The target was glutathione S-transferase TCHQD from Arabidopsis thaliana.

Target sequence: MQLYHHPYSIDSQRVRLALEEKGIDYTSYHVNPITGKHMDPSFFRMNPNAKLPVFRNGSHIILDTIEIIEYLERIAEVSSGIEDATFNREVVEWMRKIREWESKLFTLAHIPDNRRLYVSKFLRMVVIARMAESPDLASAYHRKLREAYDTEDKLKDPGALRRSKDHLLRLLDEVETKLEGTTYLAGNEFSMADVMLIPVLARLSLLDLEEEYISSRKNLAEYWALVRRRPSYKKVIGRYFNGWRKYATLVKTWMFVRVRSLLRKY

Starting antibody Fv, numbered sequentially along each chain: VH: EVQLVESGGGVVQPGRSLRLSCSASGFTFSSYWMNWVRQAPGKGLEWVAYIGSSGTMTYYADSVKGRFTISRDNSKNTLFLQMDSLRPEDTGVYFCARDEDLWNDAFDIWGQGTPVTVSS VL: DIQMTQSPSSLSASVGDRVTITCRASQDIDNYLNWYQQTPGKAPKLLIYSASILQSGVPSRFSGSGSGTDYTFTISSLQPEDIATYYCQQYYDYPLTFGQGTKLQIT

In silico complex, binder last:
Amino acid sequence: MQLYHHPYSIDSQRVRLALEEKGIDYTSYHVNPITGKHMDPSFFRMNPNAKLPVFRNGSHIILDTIEIIEYLERIAEVSSGIEDATFNREVVEWMRKIREWESKLFTLAHIPDNRRLYVSKFLRMVVIARMAESPDLASAYHRKLREAYDTEDKLKDPGALRRSKDHLLRLLDEVETKLEGTTYLAGNEFSMADVMLIPVLARLSLLDLEEEYISSRKNLAEYWALVRRRPSYKKVIGRYFNGWRKYATLVKTWMFVRVRSLLRKY
Amino acid sequence: EVQLVESGGGVVQPGRSLRLSCSASGFTFSSYWMNWVRQAPGKGLEWVAYIGSSGTMTYYADSVKGRFTISRDNSKNTLFLQMDSLRPEDTGVYFCARDEDLWNDAFDIWGQGTPVTVSS
Amino acid sequence: DIQMTQSPSSLSASVGDRVTITCRASQDIDNYLNWYQQTPGKAPKLLIYSASILQSGVPSRFSGSGSGTDYTFTISSLQPEDIATYYCQQYYDYPLTFGQGTKLQIT
Repeated sequence: MQLYHHPYSIDSQRVRLALEEKGIDYTSYHVNPITGKHMDPSFFRMNPNAKLPVFRNGSHIILDTIEIIEYLERIAEVSSGIEDATFNREVVEWMRKIREWESKLFTLAHIPDNRRLYVSKFLRMVVIARMAESPDLASAYHRKLREAYDTEDKLKDPGALRRSKDHLLRLLDEVETKLEGTTYLAGNEFSMADVMLIPVLARLSLLDLEEEYISSRKNLAEYWALVRRRPSYKKVIGRYFNGWRKYATLVKTWMFVRVRSLLRKY
Repeated sequence: EVQLVESGGGVVQPGRSLRLSCSASGFTFSSYWMNWVRQAPGKGLEWVAYIGSSGTMTYYADSVKGRFTISRDNSKNTLFLQMDSLRPEDTGVYFCARDEDLWNDAFDIWGQGTPVTVSS
Repeated sequence: DIQMTQSPSSLSASVGDRVTITCRASQDIDNYLNWYQQTPGKAPKLLIYSASILQSGVPSRFSGSGSGTDYTFTISSLQPEDIATYYCQQYYDYPLTFGQGTKLQIT
């Protein structure tokens, strides 16, 4: 089983947490979307939406996070002969509810405009170069270019940003209320609902927003402390929130983007 | 000054019970996770149990699960360990330890320990 | 359970010597490792956390390094007050486990 992902991608973290909690071995391939590597023609043919993660098991390619998790549940059931009672209707309902929150817009709104604009220009130039190199994929590349412009337009719309924040606040309030009665989100045992939520909380931590969104909620704050003690969290997320690894990744990514821009080699 | 002081240790026969207490001072007790760690005579350290800051989340080493109960009273800044069905192998010095919350699960503050002897 | 194996079990050295203690985990613990000092009759004292980060108030002669399964604790210049038993402890997964200890004596 192969996973193409990036350690700081929310959906990548969700799939990796699921794999680790189920004890499923996989081969990890890092693809940095800021460098435009996910737009290379060979990768793009396999994944025309250019989204991470990409899960592969032989000839099976699965792109949707919830579909990947459902597939992993079926594999675990077939190999053990035992249905996982913690994967039930409530868990699936939580997974869909958590996915509905638009994390990309929220994240981009917390990045300084000059850095975001510079990277956005770089990625648009990469897409244009790939369209010229692979005419058979031009329609799909053009769609990605249009999506980039649409995202920039949403960032200029204060109403869109407010709605994303209000949605997150309502979600976390609902989570806070649920955690009054249970240790984990969908009960007293860890489930795939927690797998979907943990990367949201990690993103808030990465953006230095813990106090506003997590610590202000007593049950959520204790839940956040609890889930960070899990080996899956430590391996998938905690490892990459170390300042040295985070700093090294930022430096390598920024140097790649700047050198390629200066050399005009997209 | 940040302090943890254990009490309640003693000599008991197998099958009997003891209740250990740990009194905390100099810090906001209700903000920290707390642990019990024991040390048999001439032996190394063995982690026993933890309790979350609110007192609702607990976890036990297999050697004591079902026999020991960790609890806390945040209004009195006190941690407890109720030890039932004691065995000779439970003999040792029992420490309470504060769990550092930020970046690691390290025991940054320890009490002096209270001795427990289980023998006939 | 993650087993922690310290080496050596005991060690004698002279004041001023460089002392090295090793700790091996039964699996990758990704720097989730602490080092403690315990003087006879007293509680353990945290010296190093996250494999290499020195606790506040701990002398700079103490250091830690390593990764994966193999970790090293070093005293750069041994002092008389460093006579103690030293323990490594992993906090990657529960139950939390300690090494068996390394007893350090001065010749």

Every structure and every change in binding described here was computed, and none was measured.

The first candidate combined heavy-chain Gly52→His in CDR-H2 with heavy-chain Asp105→Arg in CDR-H3, and computed binding went down sharply. Gly52 had only grazed target Glu222, while Asp105 had formed a salt bridge with target Arg229. The altered antibody could not be placed reliably on the target, so its contacts were uncertain. Arginine may have repelled Arg229, or histidine may have crowded Glu222, but the two effects could not be separated. The starting design remained the template.

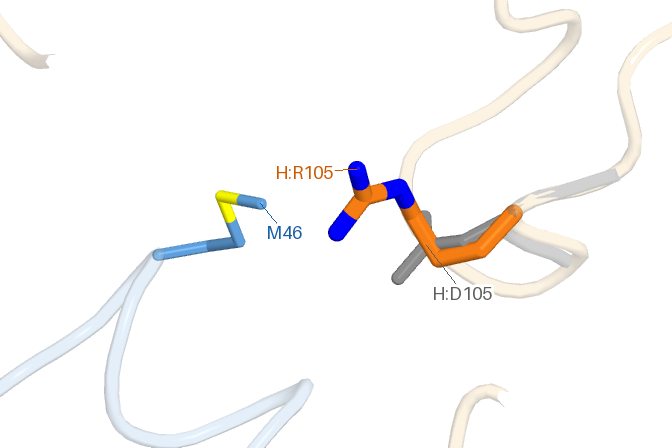
Heavy-chain Asp105→Arg is shown with target Met46 and the old binder overlaid on the new pose, with the old side chain gray, the new one orange and the target blue. Throughout, dashed lines are the polar contacts of just the one model drawn; the text follows the consensus of the predictions, so the two can differ.

Light-chain Tyr32→Glu, in CDR-L1, gave a far poorer predicted binder. The tyrosine had rested against target Lys234, and without it no dependable binding arrangement emerged. Although glutamate can pair with lysine, an aromatic ring offers a broad surface for the lysine's hydrocarbon stem, and that surface may have mattered more than an opposite charge. The swap was dropped.

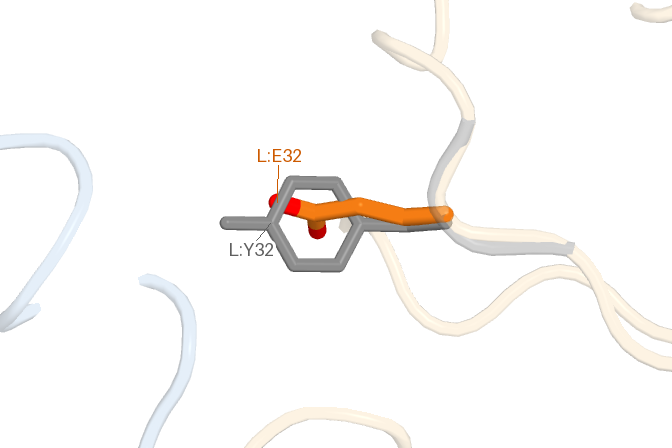
Light-chain Tyr32→Glu is shown with the old binder overlaid on the new pose and no target residue near enough to draw.

A candidate carrying heavy-chain Gly52→Ala and, in CDR-H3, heavy-chain Asp99→Val was predicted to bind more tightly. Ala52 packed against target Glu222, and neighboring heavy-chain Ser53 gained a hydrogen bond to the same residue. Val99 gave up the aspartate's salt bridge and only brushed target Arg229. A closer fit around Glu222 may have outweighed that loss, although neither swap was tested alone. Both entered the template.

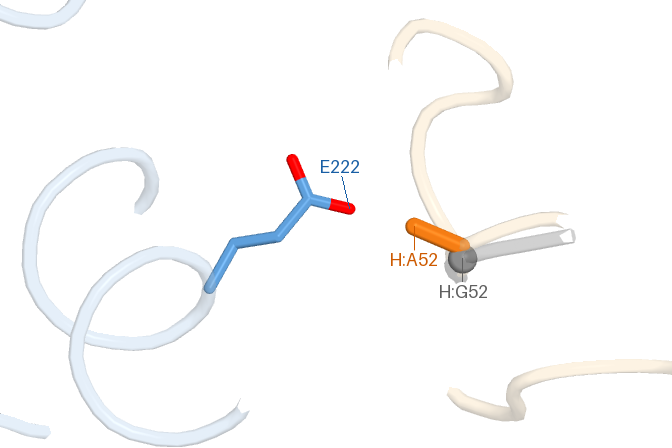
Heavy-chain Gly52→Ala is shown beside target Glu222.

Heavy-chain Leu102→Gly, in CDR-H3, left computed binding essentially unchanged. Leucine had packed against target Ala225, whereas glycine made only glancing contact with target Arg228. Heavy-chain Ala52 lost its packing on target Glu222, but heavy-chain Trp103 reached target Gly238 and Phe241, and light-chain Asp28 formed a salt bridge with target Arg239. The leucine side chain thus appeared dispensable, perhaps because other contacts compensated. The template was kept.

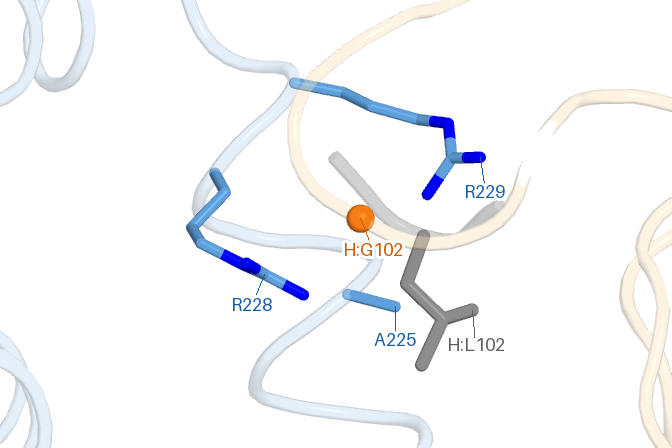
Heavy-chain Leu102→Gly is shown with target Ala225, Arg228 and Arg229.

With heavy-chain Tyr50→Ile in CDR-H2, the antibody was predicted to bind more weakly. Tyrosine had scarcely reached target Leu226, and isoleucine made no consistent contact. Despite some new contacts elsewhere, heavy-chain Trp33 lost its packing against target Ala225 and Leu226, as did heavy-chain Ala52 against target Glu222. The tyrosine ring probably helped position its neighbors, and it stayed in the template.

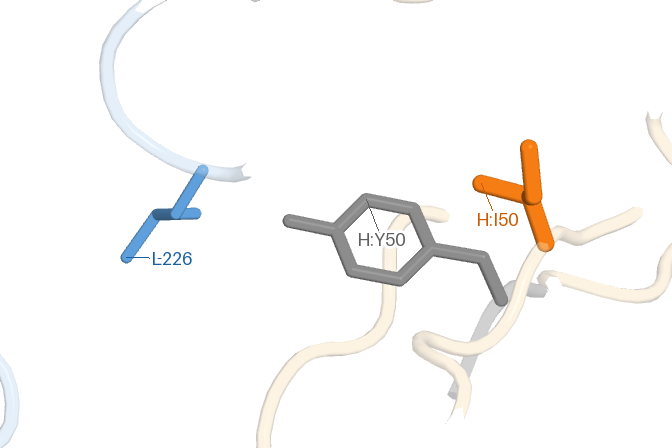
Heavy-chain Tyr50→Ile is shown beside target Leu226.

Heavy-chain Leu102→Ser produced a slightly better predicted binder. Packing against target Ala225 gave way to a hydrogen bond from the serine's backbone to target Arg229. Since glycine had made little difference, removing bulk was unlikely to be the whole explanation, and a small polar side chain may have favored a useful loop shape. This candidate became the template.

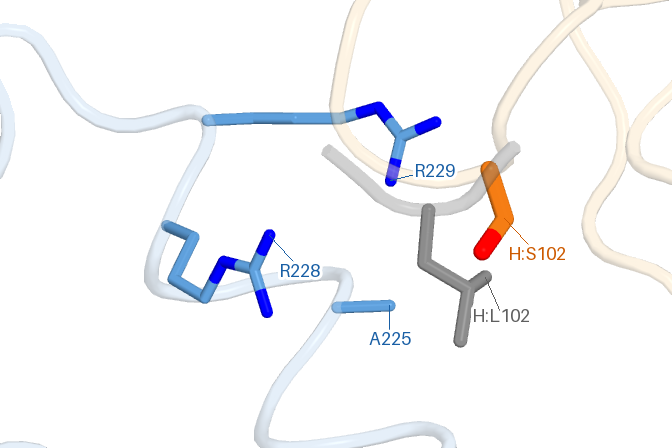
Heavy-chain Leu102→Ser is shown with target Ala225, Arg228 and Arg229.

After heavy-chain Val99→Asn, computed binding went down. Both side chains merely skimmed target Arg229, so the differences lay elsewhere. Heavy-chain Thr56 lost a hydrogen bond to target Glu222, heavy-chain Trp103 stopped packing against target Arg228, and light-chain Asp30 stopped packing against target Arg239. A neutral amide without a good partner may have unsettled the loop. Valine was retained.

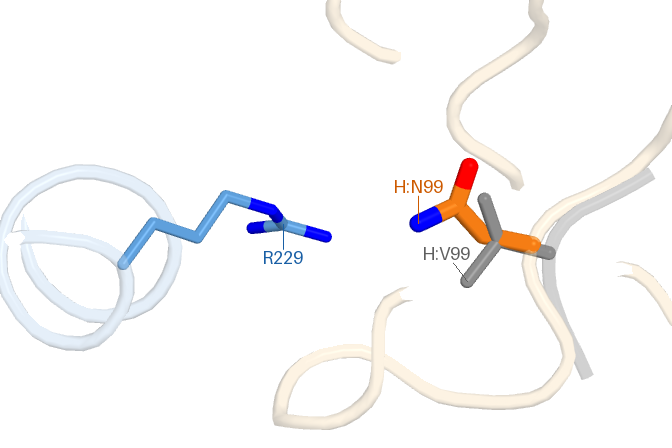
Heavy-chain Val99→Asn is shown beside target Arg229.

Light-chain Asp93→Leu, in CDR-L3, was predicted to bind much more weakly. Leucine lay against target Pro231 just as aspartate had. The backbone hydrogen bond of heavy-chain Ser102 moved from target Arg229 to Arg228, and heavy-chain Trp33 and Asp105 gained some packing. These contacts did not explain so large a decline, though a negative charge may have suited this lysine- and arginine-rich surface. The template kept Asp93.

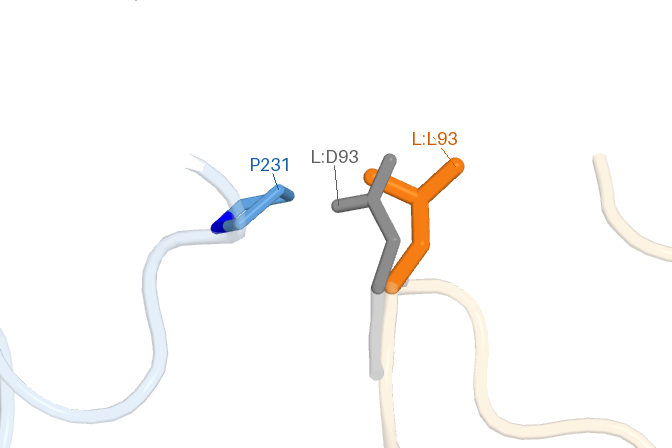
Light-chain Asp93→Leu is shown beside target Pro231.

Heavy-chain Val99→Met yielded a predicted binder about equal to the template. Like valine, methionine made only marginal contact with target Arg229. Heavy-chain Trp103 and Asp105 gained packing against target Phe241 and Arg229, respectively, while light-chain Tyr94 lost its hydrogen bond to Arg229 and heavy-chain Ser102 shifted its backbone bond to target Arg228. Extra nonpolar length seemed to bring no net benefit, and the swap was not adopted.

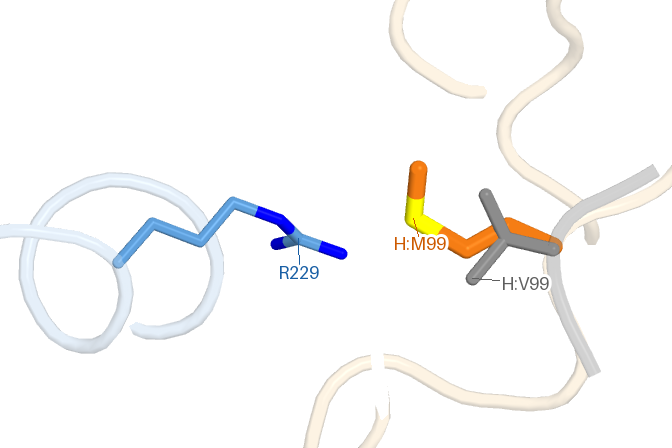
Heavy-chain Val99→Met is shown beside target Arg229.

With heavy-chain Val99→Glu, computed binding went up. Glutamate formed a salt bridge with target Arg229, which valine had hardly reached. Heavy-chain Ser102 lost its backbone bond to that arginine, but heavy-chain Tyr50 now packed against it, and heavy-chain Trp33 and Trp103 gained packing against target Glu222 and Ser205, respectively. Because neither polar asparagine nor long methionine had helped, the negative charge was the likely advantage. Glutamate was never compared directly with the original aspartate. Glu99 joined the template.

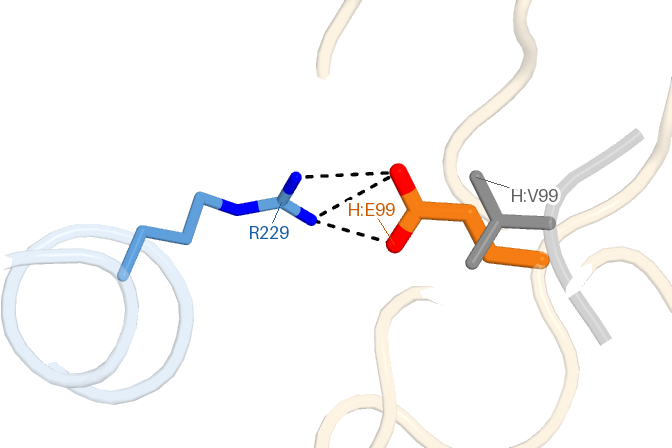
Heavy-chain Val99→Glu is shown beside target Arg229.

Heavy-chain Trp33→Tyr, in CDR-H1, made a much poorer predicted binder. Tryptophan had spanned target Glu222, Ala225, Leu226 and Arg229 along one face of a helix. Tyrosine added a hydrogen bond to the backbone of Glu222 but no longer covered Leu226. Among other shifts, heavy-chain Ser53 lost a hydrogen bond to Glu222, and heavy-chain Trp103 left target Ser205 and Trp224 for Tyr233. The broader indole ring apparently seated the antibody in a way that the added hydrogen bond could not replace, and Trp33 stayed.

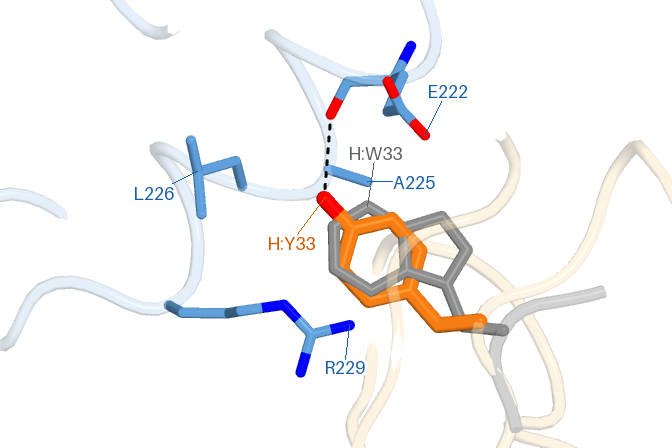
Heavy-chain Trp33→Tyr is shown with target Glu222, Ala225, Leu226 and Arg229.

The candidate with heavy-chain Gly55→His, in CDR-H2, was predicted to bind more weakly. Glycine had lightly touched target Glu222, whereas histidine found no lasting partner. Heavy-chain Trp33 and Tyr50 lost packing against target Glu222 and Arg229, respectively, and heavy-chain Ser102 lost a hydrogen bond to target Arg228. Glycine permits backbone angles that other residues resist, so histidine may have distorted the loop. The template was unchanged.

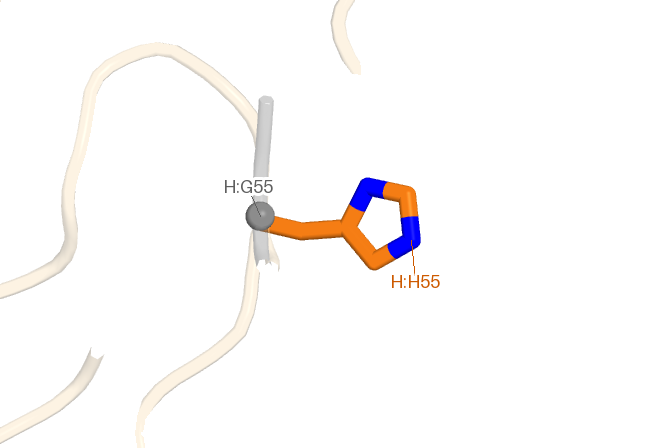
Heavy-chain Gly55→His is shown with no target residue near enough to draw.

Light-chain Tyr91→Glu, in CDR-L3, sent computed binding down. The backbone hydrogen bond to target Lys234 survived, but heavy-chain Ser102 lost its bond to target Arg228, and heavy-chain Trp103 lost contact with target Ser205 and Trp224. This pattern suggested that the tyrosine ring supported CDR-H3 from the light-chain side. The swap was set aside.

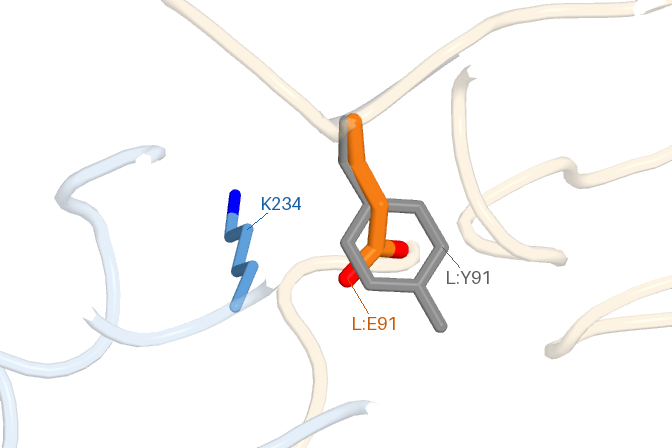
Light-chain Tyr91→Glu is shown beside target Lys234.

Pairing heavy-chain Met57→Arg in CDR-H2 with light-chain Ser50→Asp in CDR-L2 left computed binding about level. Methionine had packed against target Glu222 and Leu226. Arginine gave up Leu226, packed against target Thr183 and Glu222, formed a salt bridge with Glu222, and hydrogen-bonded to the backbones of target Leu179, Thr182 and Thr183. Neither residue at light-chain position 50 engaged the target consistently. The cost of stripping water from charged groups may have offset the new bonds, though the swaps were not tested separately. Neither was carried forward.

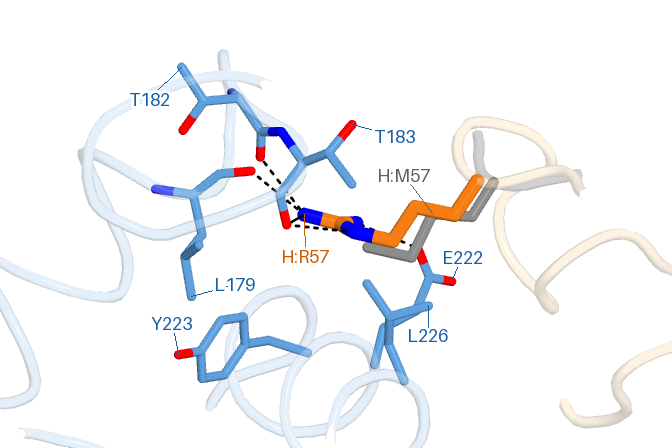
Heavy-chain Met57→Arg is shown with target Leu179, Thr182, Thr183, Glu222, Tyr223 and Leu226.

The best design overall differed from the start by heavy-chain Gly52→Ala, Asp99→Glu and Leu102→Ser. It was a far better predicted binder than the starting antibody, although its interface was modelled with only moderate confidence.

Final sequence: VH: EVQLVESGGGVVQPGRSLRLSCSASGFTFSSYWMNWVRQAPGKGLEWVAYIASSGTMTYYADSVKGRFTISRDNSKNTLFLQMDSLRPEDTGVYFCAREEDSWNDAFDIWGQGTPVTVSS VL: DIQMTQSPSSLSASVGDRVTITCRASQDIDNYLNWYQQTPGKAPKLLIYSASILQSGVPSRFSGSGSGTDYTFTISSLQPEDIATYYCQQYYDYPLTFGQGTKLQIT

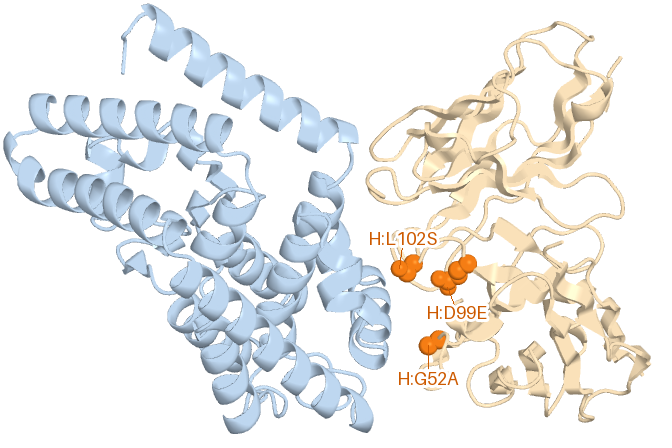
The whole final complex is shown with the target pale blue, the binder pale orange and the side chains that differ from the start as orange spheres.

Against this target, the predictions favored broad aromatic packing flanked by acidic side chains. Heavy-chain Trp33 covered the target helix from Glu222 to Arg229, with heavy-chain Tyr50 and Met57 packing alongside. Heavy-chain Glu99 and Asp105 paired with target Arg229, while the small heavy-chain residues Ala52, Ser53, Ser54 and Gly55 suited the loop around target Glu222, the serines supplying hydrogen bonds. Near target Arg228, a small polar residue at heavy-chain position 102 was slightly preferred, next to the large ring of Trp103.

On the light-chain side, the predictions favored tyrosines at positions 32 and 91 near target Lys234 and aspartate at 93 beside target Pro231. Light-chain Asp30, which paired with target Arg239 and Arg245, was never varied, nor were the contacting light-chain residues Tyr92 and Tyr94. The changes to avoid were shrinking heavy-chain Trp33, replacing the tested tyrosines with nonaromatic residues, putting leucine at light-chain position 93, and placing histidine at heavy-chain position 55 or asparagine at 99. The combination of heavy-chain His52 and Arg105 was also strongly disfavored, and extra polar contacts did not by themselves ensure tighter predicted binding.